The target was a DUF5666 domain-containing protein from a Verrucomicrobiota bacterium. Its site consisted mainly of beta strands and their connecting loops, and the binder was a helical minibinder of 92 residues.

Target sequence: MVAPLAFAQTKKTKVQQTTATQPAATTATATSSIAGTVRKYEPGKTMLIDSTQGALSFALGADARIVDNAGNAVTSPLKPGERVRVYYAGTNQNRTVARLVVED

Starting binder: SASRAERRAAFRELRRLFFSDGPFGPEAREELLEEIRRALERNDRRALRAIRRQFRIWLRGLERGDEGMPPEDRRENIAFYRAAIRILDRVL

Modelled complex:
């Protein structure tokens, strides 16, 4: 007698999706970028830049990658006056940084 | 120059505009609104002209191109700056 392995054994078909601690829900694919000068920087929280198109605020998620032009991680807090290019997703009032490049 | 009542009305209109959809996040909005409030209260025309000039610079940047933001945001921000400049014009 052959057990119908394919039918029943698949708790996998009804499997509870294992609740894993989800990694960053804030990892967004950047759809926009803008250059500017840092005005205010709160690590892990927010950043305000001055651009040619306005003073723009961004949320800094835990997954935001902050690098220099060579791609090396930048771990020190950004200072006012630093020039950056911000790669972000979202719209007015809800911009989230995916990647931030500190420029010379 | 504009009366105290006109300057208070201008601030109410600007505040309403800033709390609609627009280019500023909460921190920048709060800081800039407070700067504007103080300038209007004191009738500090030099400060008001400096703010209007900055809005004109940003408006020109937006009008030159759409680099860096979605088209819908660009249109909304242009409308925002135009409205803000018109309100400031009434008190300057």
């Amino acid at each position: 007698m052959v057990a119908p392995l394919a039918f029943a054994q698949t708790k996998k078909t009804k499997v509870q999706q294992t609740t894993a601690t989800q990694p960053a829900a804030t990892t967004a694919t950047a759809t926009s970028s803008i250059a500017g000068t840092v005005r205010k920087y709160e690590p892990g929280k927010t950043m305000l830049i001055d651009s040619t198109q306005g003073a723009l605020s961004f949320a800094l998620g835990a997954d935001a990658r902050i690098v220099d032009n060579a791609g090396n991680a930048v771990t020190s807090p950004l200072k006012p006056g630093e020039r950056v290019r911000v790669y972000y997703a979202g719209t007015n009032q809800n911009r989230t940084v995916a990647r931030l490049v500190v420029e010379d | 120059s504009a009366s105290r009542a006109e300057r208070r009305a201008a601030f109410r209109e600007l505040r309403r505009l800033f709390f609609s959809d627009g280019p500023f996040g909460p921190e920048a909005r709060e800081e800039l609104l407070e700067e504007i409030r103080r300038a209007l209260e004191r009738n500090d025309r030099r400060a008001l002209r400096a703010i209007r000039r900055q809005f004109r610079i940003w408006l020109r940047g937006l009008e030159r191109g759409d680099e860096g933001m979605p088209p819908e945001d660009r249109r909304e921000n242009i409308a925002f700056y135009r409205a803000a400049i018109r309100i400031l014009d009434r008190v300057l």

All structures and binding changes here were computed, and none was measured in the lab. Each design was built on the best so far, which I call the parent sequence. Target residues are labelled as such; all others are the binder's.

The first design had aspartate in place of Glu67 and alanine in place of Asp73. Loop residue Glu67 had formed a salt bridge with target Arg85 and a backbone hydrogen bond with target Gln53, while Asp73, in helix 4, had rested against target Thr91 and Asn92. The takeaway: predicted binding deteriorated sharply. No reliable pose emerged. Aspartate may have been too short for the salt bridge, though trimming Asp73 could also have been responsible.

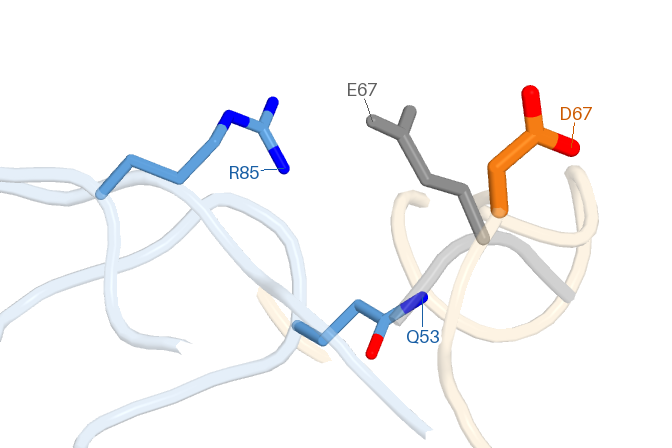
Aspartate (orange) in place of Glu67 (gray), with target Gln53 and Arg85 in blue. The close-ups each come from a single predicted structure, whose polar contacts are dashed; some don't hold up in repeat predictions, and the text doesn't count them.

Next came glutamine in place of Glu31, arginine in place of Leu62 and glutamine in place of Pro70. Glu31 had paired with target Lys40, Leu62 had leaned on target Gln53, and Pro70 had grazed target Ser32, Tyr88 and Gly90. The target was predicted to find this a far looser partner. The binder could not be placed with confidence, leaving the cause unclear.

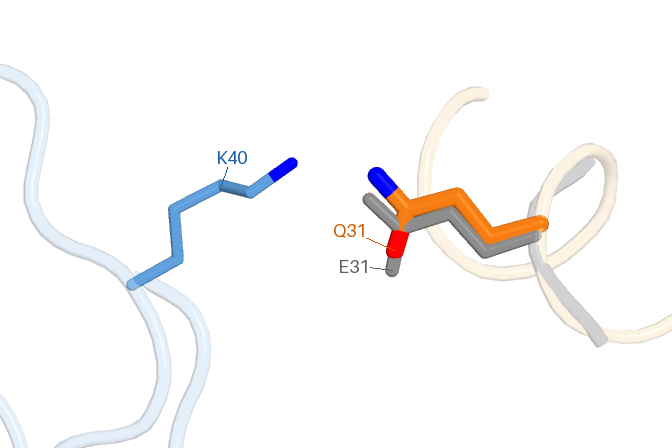
Glutamine in place of Glu31, overlaid on the parent's pose, with target Lys40.

Another design put asparagine in place of Gly25 and serine in place of Glu27, around the start of helix 2. Gly25 had brushed target Ser57 and Gln93, and Glu27 target Thr46. This binder was expected to bind worse. Asn25 gained a backbone hydrogen bond to target Ser57, but Trp58 and Met69 stopped packing against target Gln53, perhaps a poor trade.

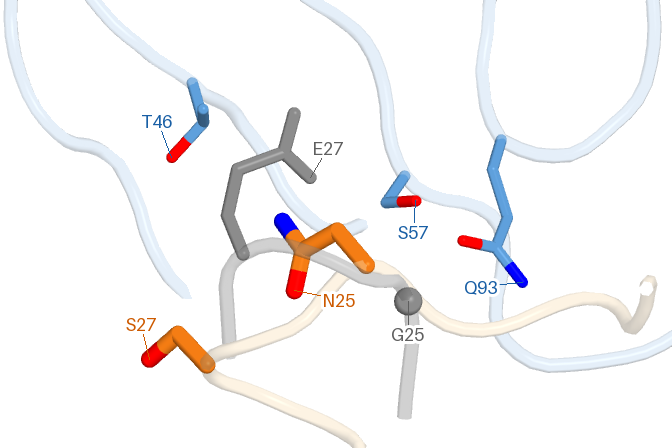
Asparagine in place of Gly25 and serine in place of Glu27, with target Thr46, Ser57 and Gln93.

Arginine in place of Pro23 was paired with threonine in place of Gly61. The backbone of loop residue Pro23 had hydrogen-bonded to target Arg95, and Gly61, in helix 3, had skimmed target Thr52 and Gln53. The computed binding verdict: greatly worsened. There was no dependable pose, so lost loop rigidity and crowding at position 61 remained guesses.

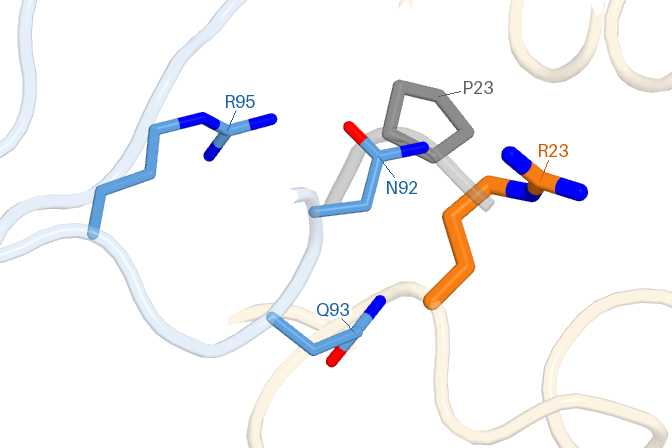
Arginine in place of Pro23, overlaid on the parent's pose, with target Asn92, Gln93 and Arg95.

Aspartate in place of Glu67 then returned, alongside leucine in place of Pro26. Glu67 had bridged to target Arg85, whereas Pro26 had only just reached target Gln93. The short version: likely much worse binding. Again the complex was uncertain. The repeat suggested that glutamate's extra length mattered, although neither design isolated it.

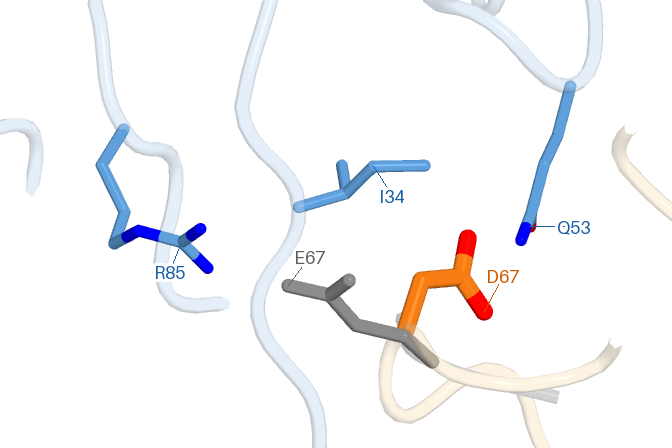
Aspartate in place of Glu67, overlaid on the parent's pose, with target Ile34, Gln53 and Arg85.

The following design had alanine in place of both Glu13 and Leu62. Glu13, in helix 1, had made no lasting target contact, and Leu62, in helix 3, had lain against target Gln53. Relative to the parent sequence, this made a better predicted binder, and both substitutions were carried forward.

Ala62 still met target Gln53, but the pose shifted. Met69 gained a backbone-to-backbone hydrogen bond with target Ser33 and Pro70 settled against target Ser32, while Glu31 lost its salt bridge to target Lys40. The smaller residue at 62 may have let the following loop approach the target strand.

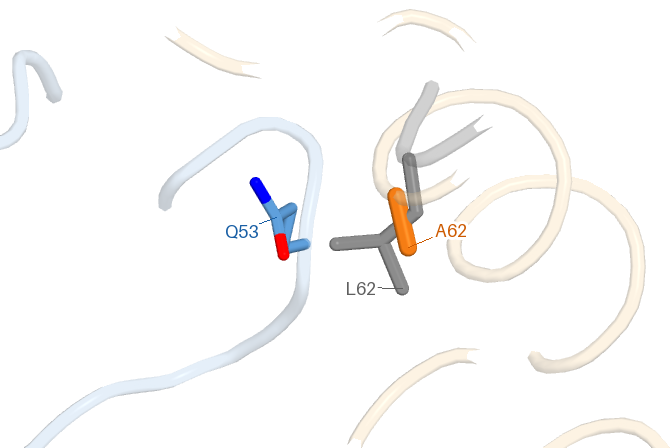
Alanine in place of Leu62, with target Gln53 and the earlier binder overlaid on the new pose.

Then came phenylalanine in place of Leu32 and asparagine in place of Met69. Leu32 had touched target Leu5, and Met69 had combined its bond to target Ser33 with packing against target Gln53. The takeaway was a steep drop in predicted binding. No trustworthy pose resulted; short, polar asparagine may have been a poor stand-in for methionine's flexible, nonpolar chain.

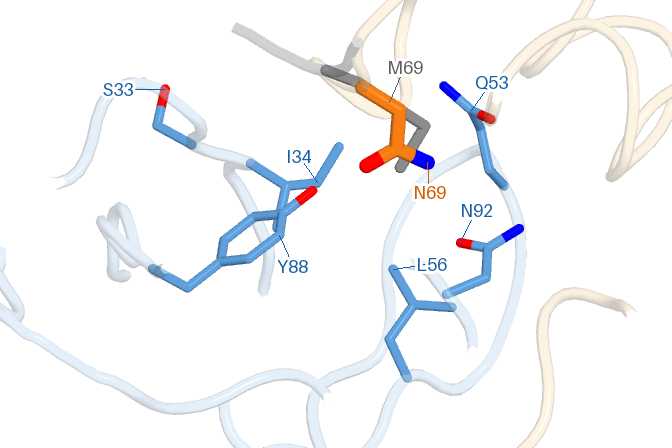
Asparagine in place of Met69, overlaid on the parent's pose, with target residues including Ser33 and Gln53.

One design combined tyrosine in place of Phe24, methionine in place of Glu35 and glycine in place of Asn77. Phe24 had contacted target Ala55 and Glu35 target Leu5, while Asn77, in helix 4, had hydrogen-bonded to target Gln53 and Asn92. The target was expected to find it a looser partner. Tyr24 kept its contact, but Met35 and Gly77 made no lasting ones. Losing the asparagine's hydrogen-bonding amide was a plausible cause.

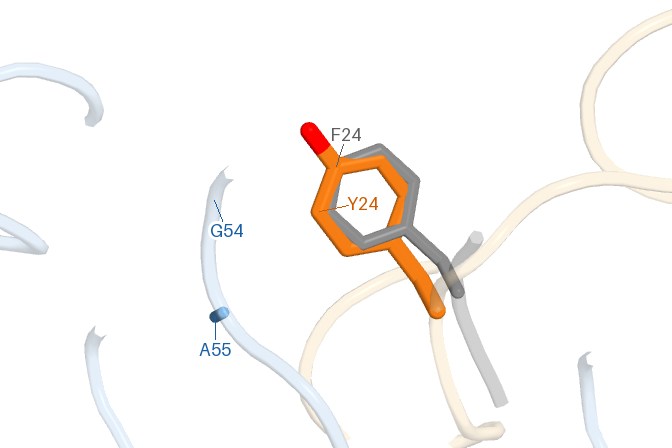
Tyrosine in place of Phe24, with target Gly54 and Ala55.

Proline in place of Met69 came with asparagine in place of Tyr81, in helix 4. Both old residues had pressed against target Gln53, with Tyr81 also hydrogen-bonding to its backbone. This binder was predicted to bind far worse, and its placement was unresolved. Proline lacks a backbone NH and may have disrupted pairing with target Ser33, while asparagine lacks tyrosine's reach.

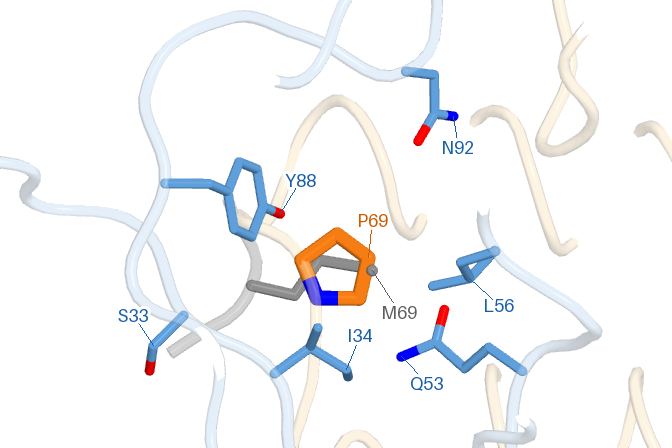
Proline in place of Met69, overlaid on the parent's pose, with target residues including Ser33 and Gln53.

The next design had tyrosine in place of both Glu35 and Asp73, plus serine in place of Tyr81. These had contacted target Leu5, Asn92 and Gln53, respectively. The modelled verdict: binding worsened greatly. No credible pose was available to explain it, although positions 73 and 81 had both featured in earlier losses.

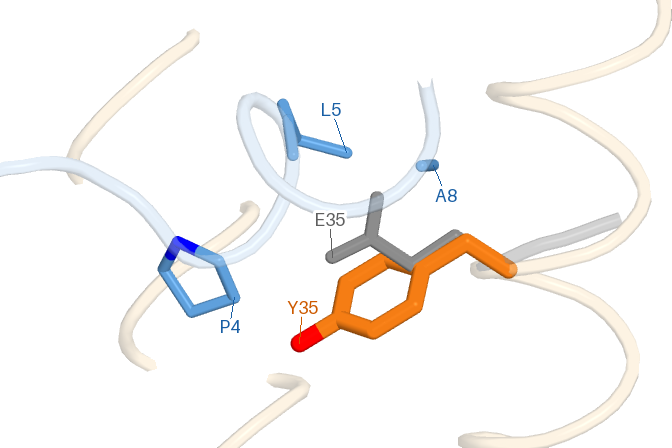
Tyrosine in place of Glu35, overlaid on the parent's pose, with target Pro4, Leu5 and Ala8.

Valine in place of Ala28, arginine in place of Ile57 and asparagine in place of Gly65 arrived together. The old contacts had been faint: Ala28 with target Leu48 and Ala55, Ile57 with target Thr52, and Gly65 with target Gln53. In short, predicted binding was better, and this became the parent sequence.

Val28, in helix 2, now nestled against target Leu48 and Ala55, a nonpolar patch suited to its extra methyl groups. Asn65 hydrogen-bonded to target Gln53, and Arg57 stayed peripheral. Either new contact might have helped, although Gly68 and Met69 lost their backbone bonds to target Ser33.

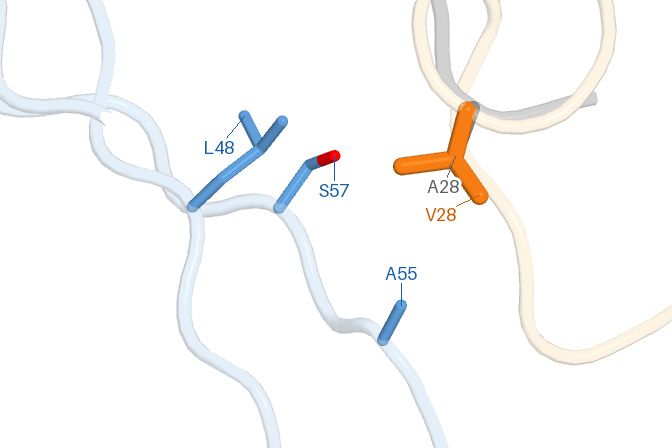
Valine in place of Ala28, with target Leu48, Ala55 and Ser57.

Glycine in place of Glu27 was tried with glutamate in place of Asp73. Glu27 had formed a salt bridge with target Lys40, and Asp73 had sat against target Thr91 and Asn92. Compared with the parent sequence, this was a poorer predicted binder. Glu73 added a hydrogen bond to target Tyr88 and a salt bridge to target Arg95, but Gly27 lost contact and Trp58 let go of target Ser51 and Ala55. The losses may have outweighed the gains.

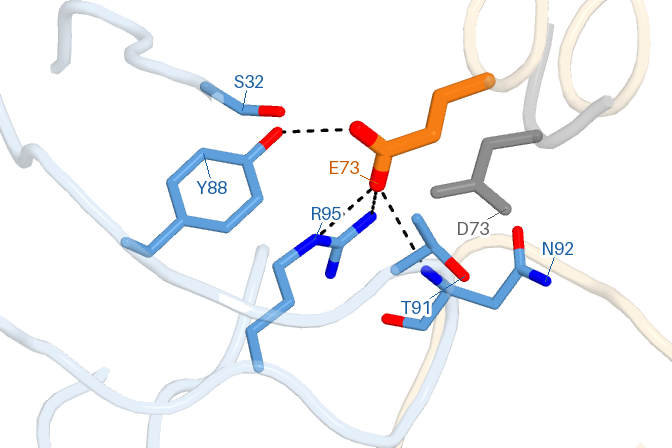
Glutamate in place of Asp73, with target residues including Tyr88, Asn92 and Arg95.

Another design put valine in place of Glu35 and glycine back in place of Asn65. Glu35, in helix 2, by then had no persistent target contact, while loop residue Asn65 had hydrogen-bonded to target Gln53. The takeaway: predicted binding improved, and both substitutions were kept.

Val35 made no lasting contact and Gly65 only grazed target Gln53, but the pose moved. The Phe18 backbone bonded to target Gln93, Phe24 met target Gly54 and Ala62 regained target Gln53, while Val28 left target Leu48. Glycine's flexibility may have allowed this, though the substituted residues' own contacts did not explain the gain.

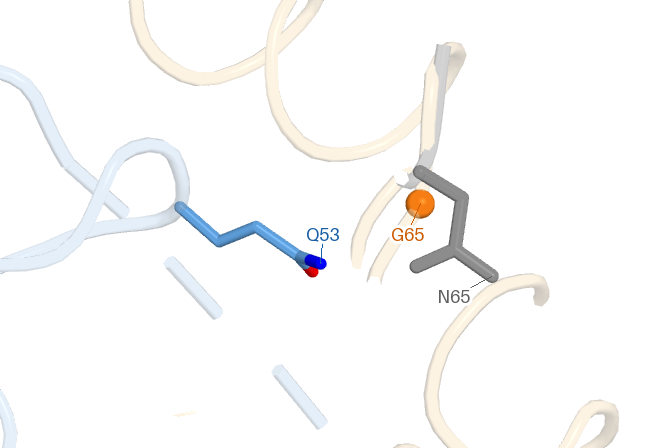
Glycine in place of Asn65, with target Gln53 and the earlier binder overlaid on the new pose.

Leucine in place of Asp21 accompanied valine in place of Ala62. Loop residue Asp21 had bonded through its backbone to target Gln93, and Ala62 had touched target Gln53. The target was predicted to find this an essentially unchanged partner, so the parent sequence stayed. Both contacts survived. Elsewhere, Glu76 gained a hydrogen bond to target Asn92, perhaps offsetting losses that included Glu67's salt bridge.

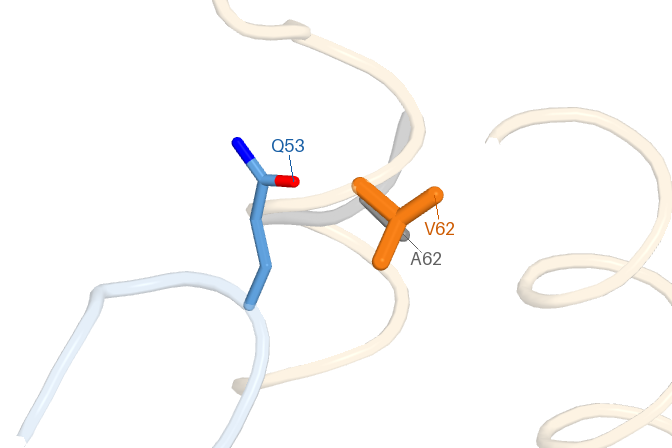
Valine in place of Ala62, with target Gln53.

Next were tyrosine in place of Gly22, leucine in place of Glu67 and phenylalanine in place of Tyr81. Gly22's backbone had bonded to target Asn92 and Gln93, Glu67 had paired with target Arg85, and Tyr81 had held target Gln53. The binder was expected to bind far worse. In a shifted pose, all the new residues had little or no target contact. Added bulk in the loop, the lost charge and the missing hydroxyl could each have contributed.

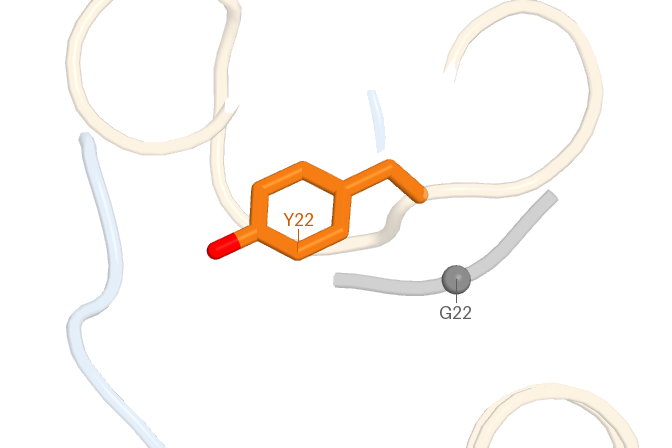
Tyrosine in place of Gly22, with the earlier binder overlaid on the new pose.

Leucine in place of Gly25 was combined with phenylalanine in place of Ile51. Gly25 had lightly touched target Ser57 and Gln93, and Ile51, in helix 3, had lacked a steady partner. The computed verdict on binding: much worsened. Leu25 packed against those same target residues and Phe51 reached target Pro4 and Phe7, but the pose shifted, costing Phe18, Phe24 and Ala62 their recently gained contacts. As with asparagine earlier, a side chain at 25 may have disturbed the fit around target Gln53.

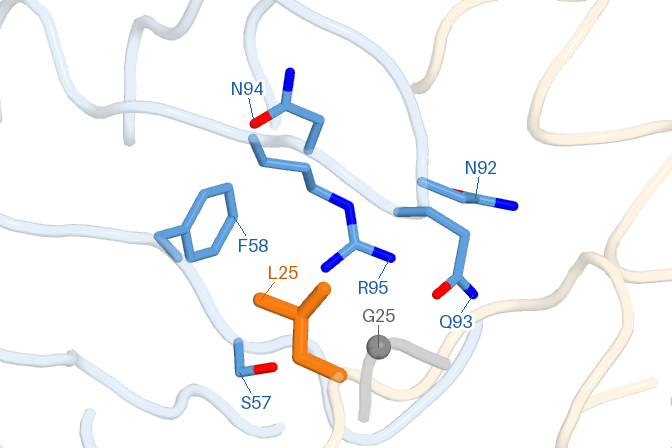
Leucine in place of Gly25, with target residues including Ser57 and Gln93.

Asparagine in place of Asp21 came with methionine in place of Gln54. Asp21's backbone had bonded to target Gln93, while Gln54, in helix 3, had made no regular contact. The short version: likely little change in binding, and the parent sequence stayed. Phe24 lost contact with target Gly54, but Asn21 kept its bond, as leucine had, presumably because that bond needed only the backbone.

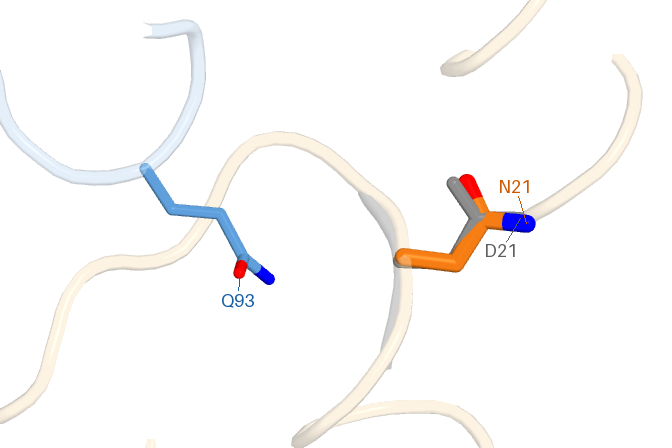
Asparagine in place of Asp21, with target Gln93.

The best design overall had alanine in place of Glu13 and Leu62, valine in place of Ala28 and Glu35, and arginine in place of Ile57. Its predicted binding was far better than the starting binder's, with a confidently modelled interface.

Final sequence: SASRAERRAAFRALRRLFFSDGPFGPEVREELLEVIRRALERNDRRALRAIRRQFRRWLRGAERGDEGMPPEDRRENIAFYRAAIRILDRVL

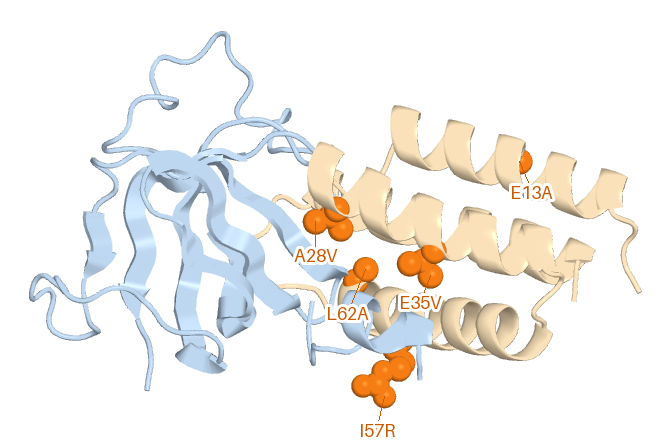
The final complex, with the target pale blue, the binder pale orange and side chains that differ from the start as orange spheres.

The predictions favored a binder that surrounded target Gln53 with aromatic Trp58 and Tyr81, flexible Met69, the amide of Asn77 and a small residue at 62, either alanine or valine. They also favored backbone hydrogen bonds, from Phe18 and residues 21 to 23 to target Asn92, Gln93 and Arg95, and from Gly68 and Met69 to target Ser33. Acidic side chains met the target's positive charges, with Glu27 at target Lys40 and Asp66 and Glu67 at target Arg85.

Position 21 tolerated varied side chains, but the predictions argued against enlarging Gly22 or Gly25 and against replacing Glu67, Met69, Asp73 or Tyr81. Because substitutions always came in groups, each of those preferences remained an inference. Extra contacts alone did not ensure better predicted binding when they displaced existing ones.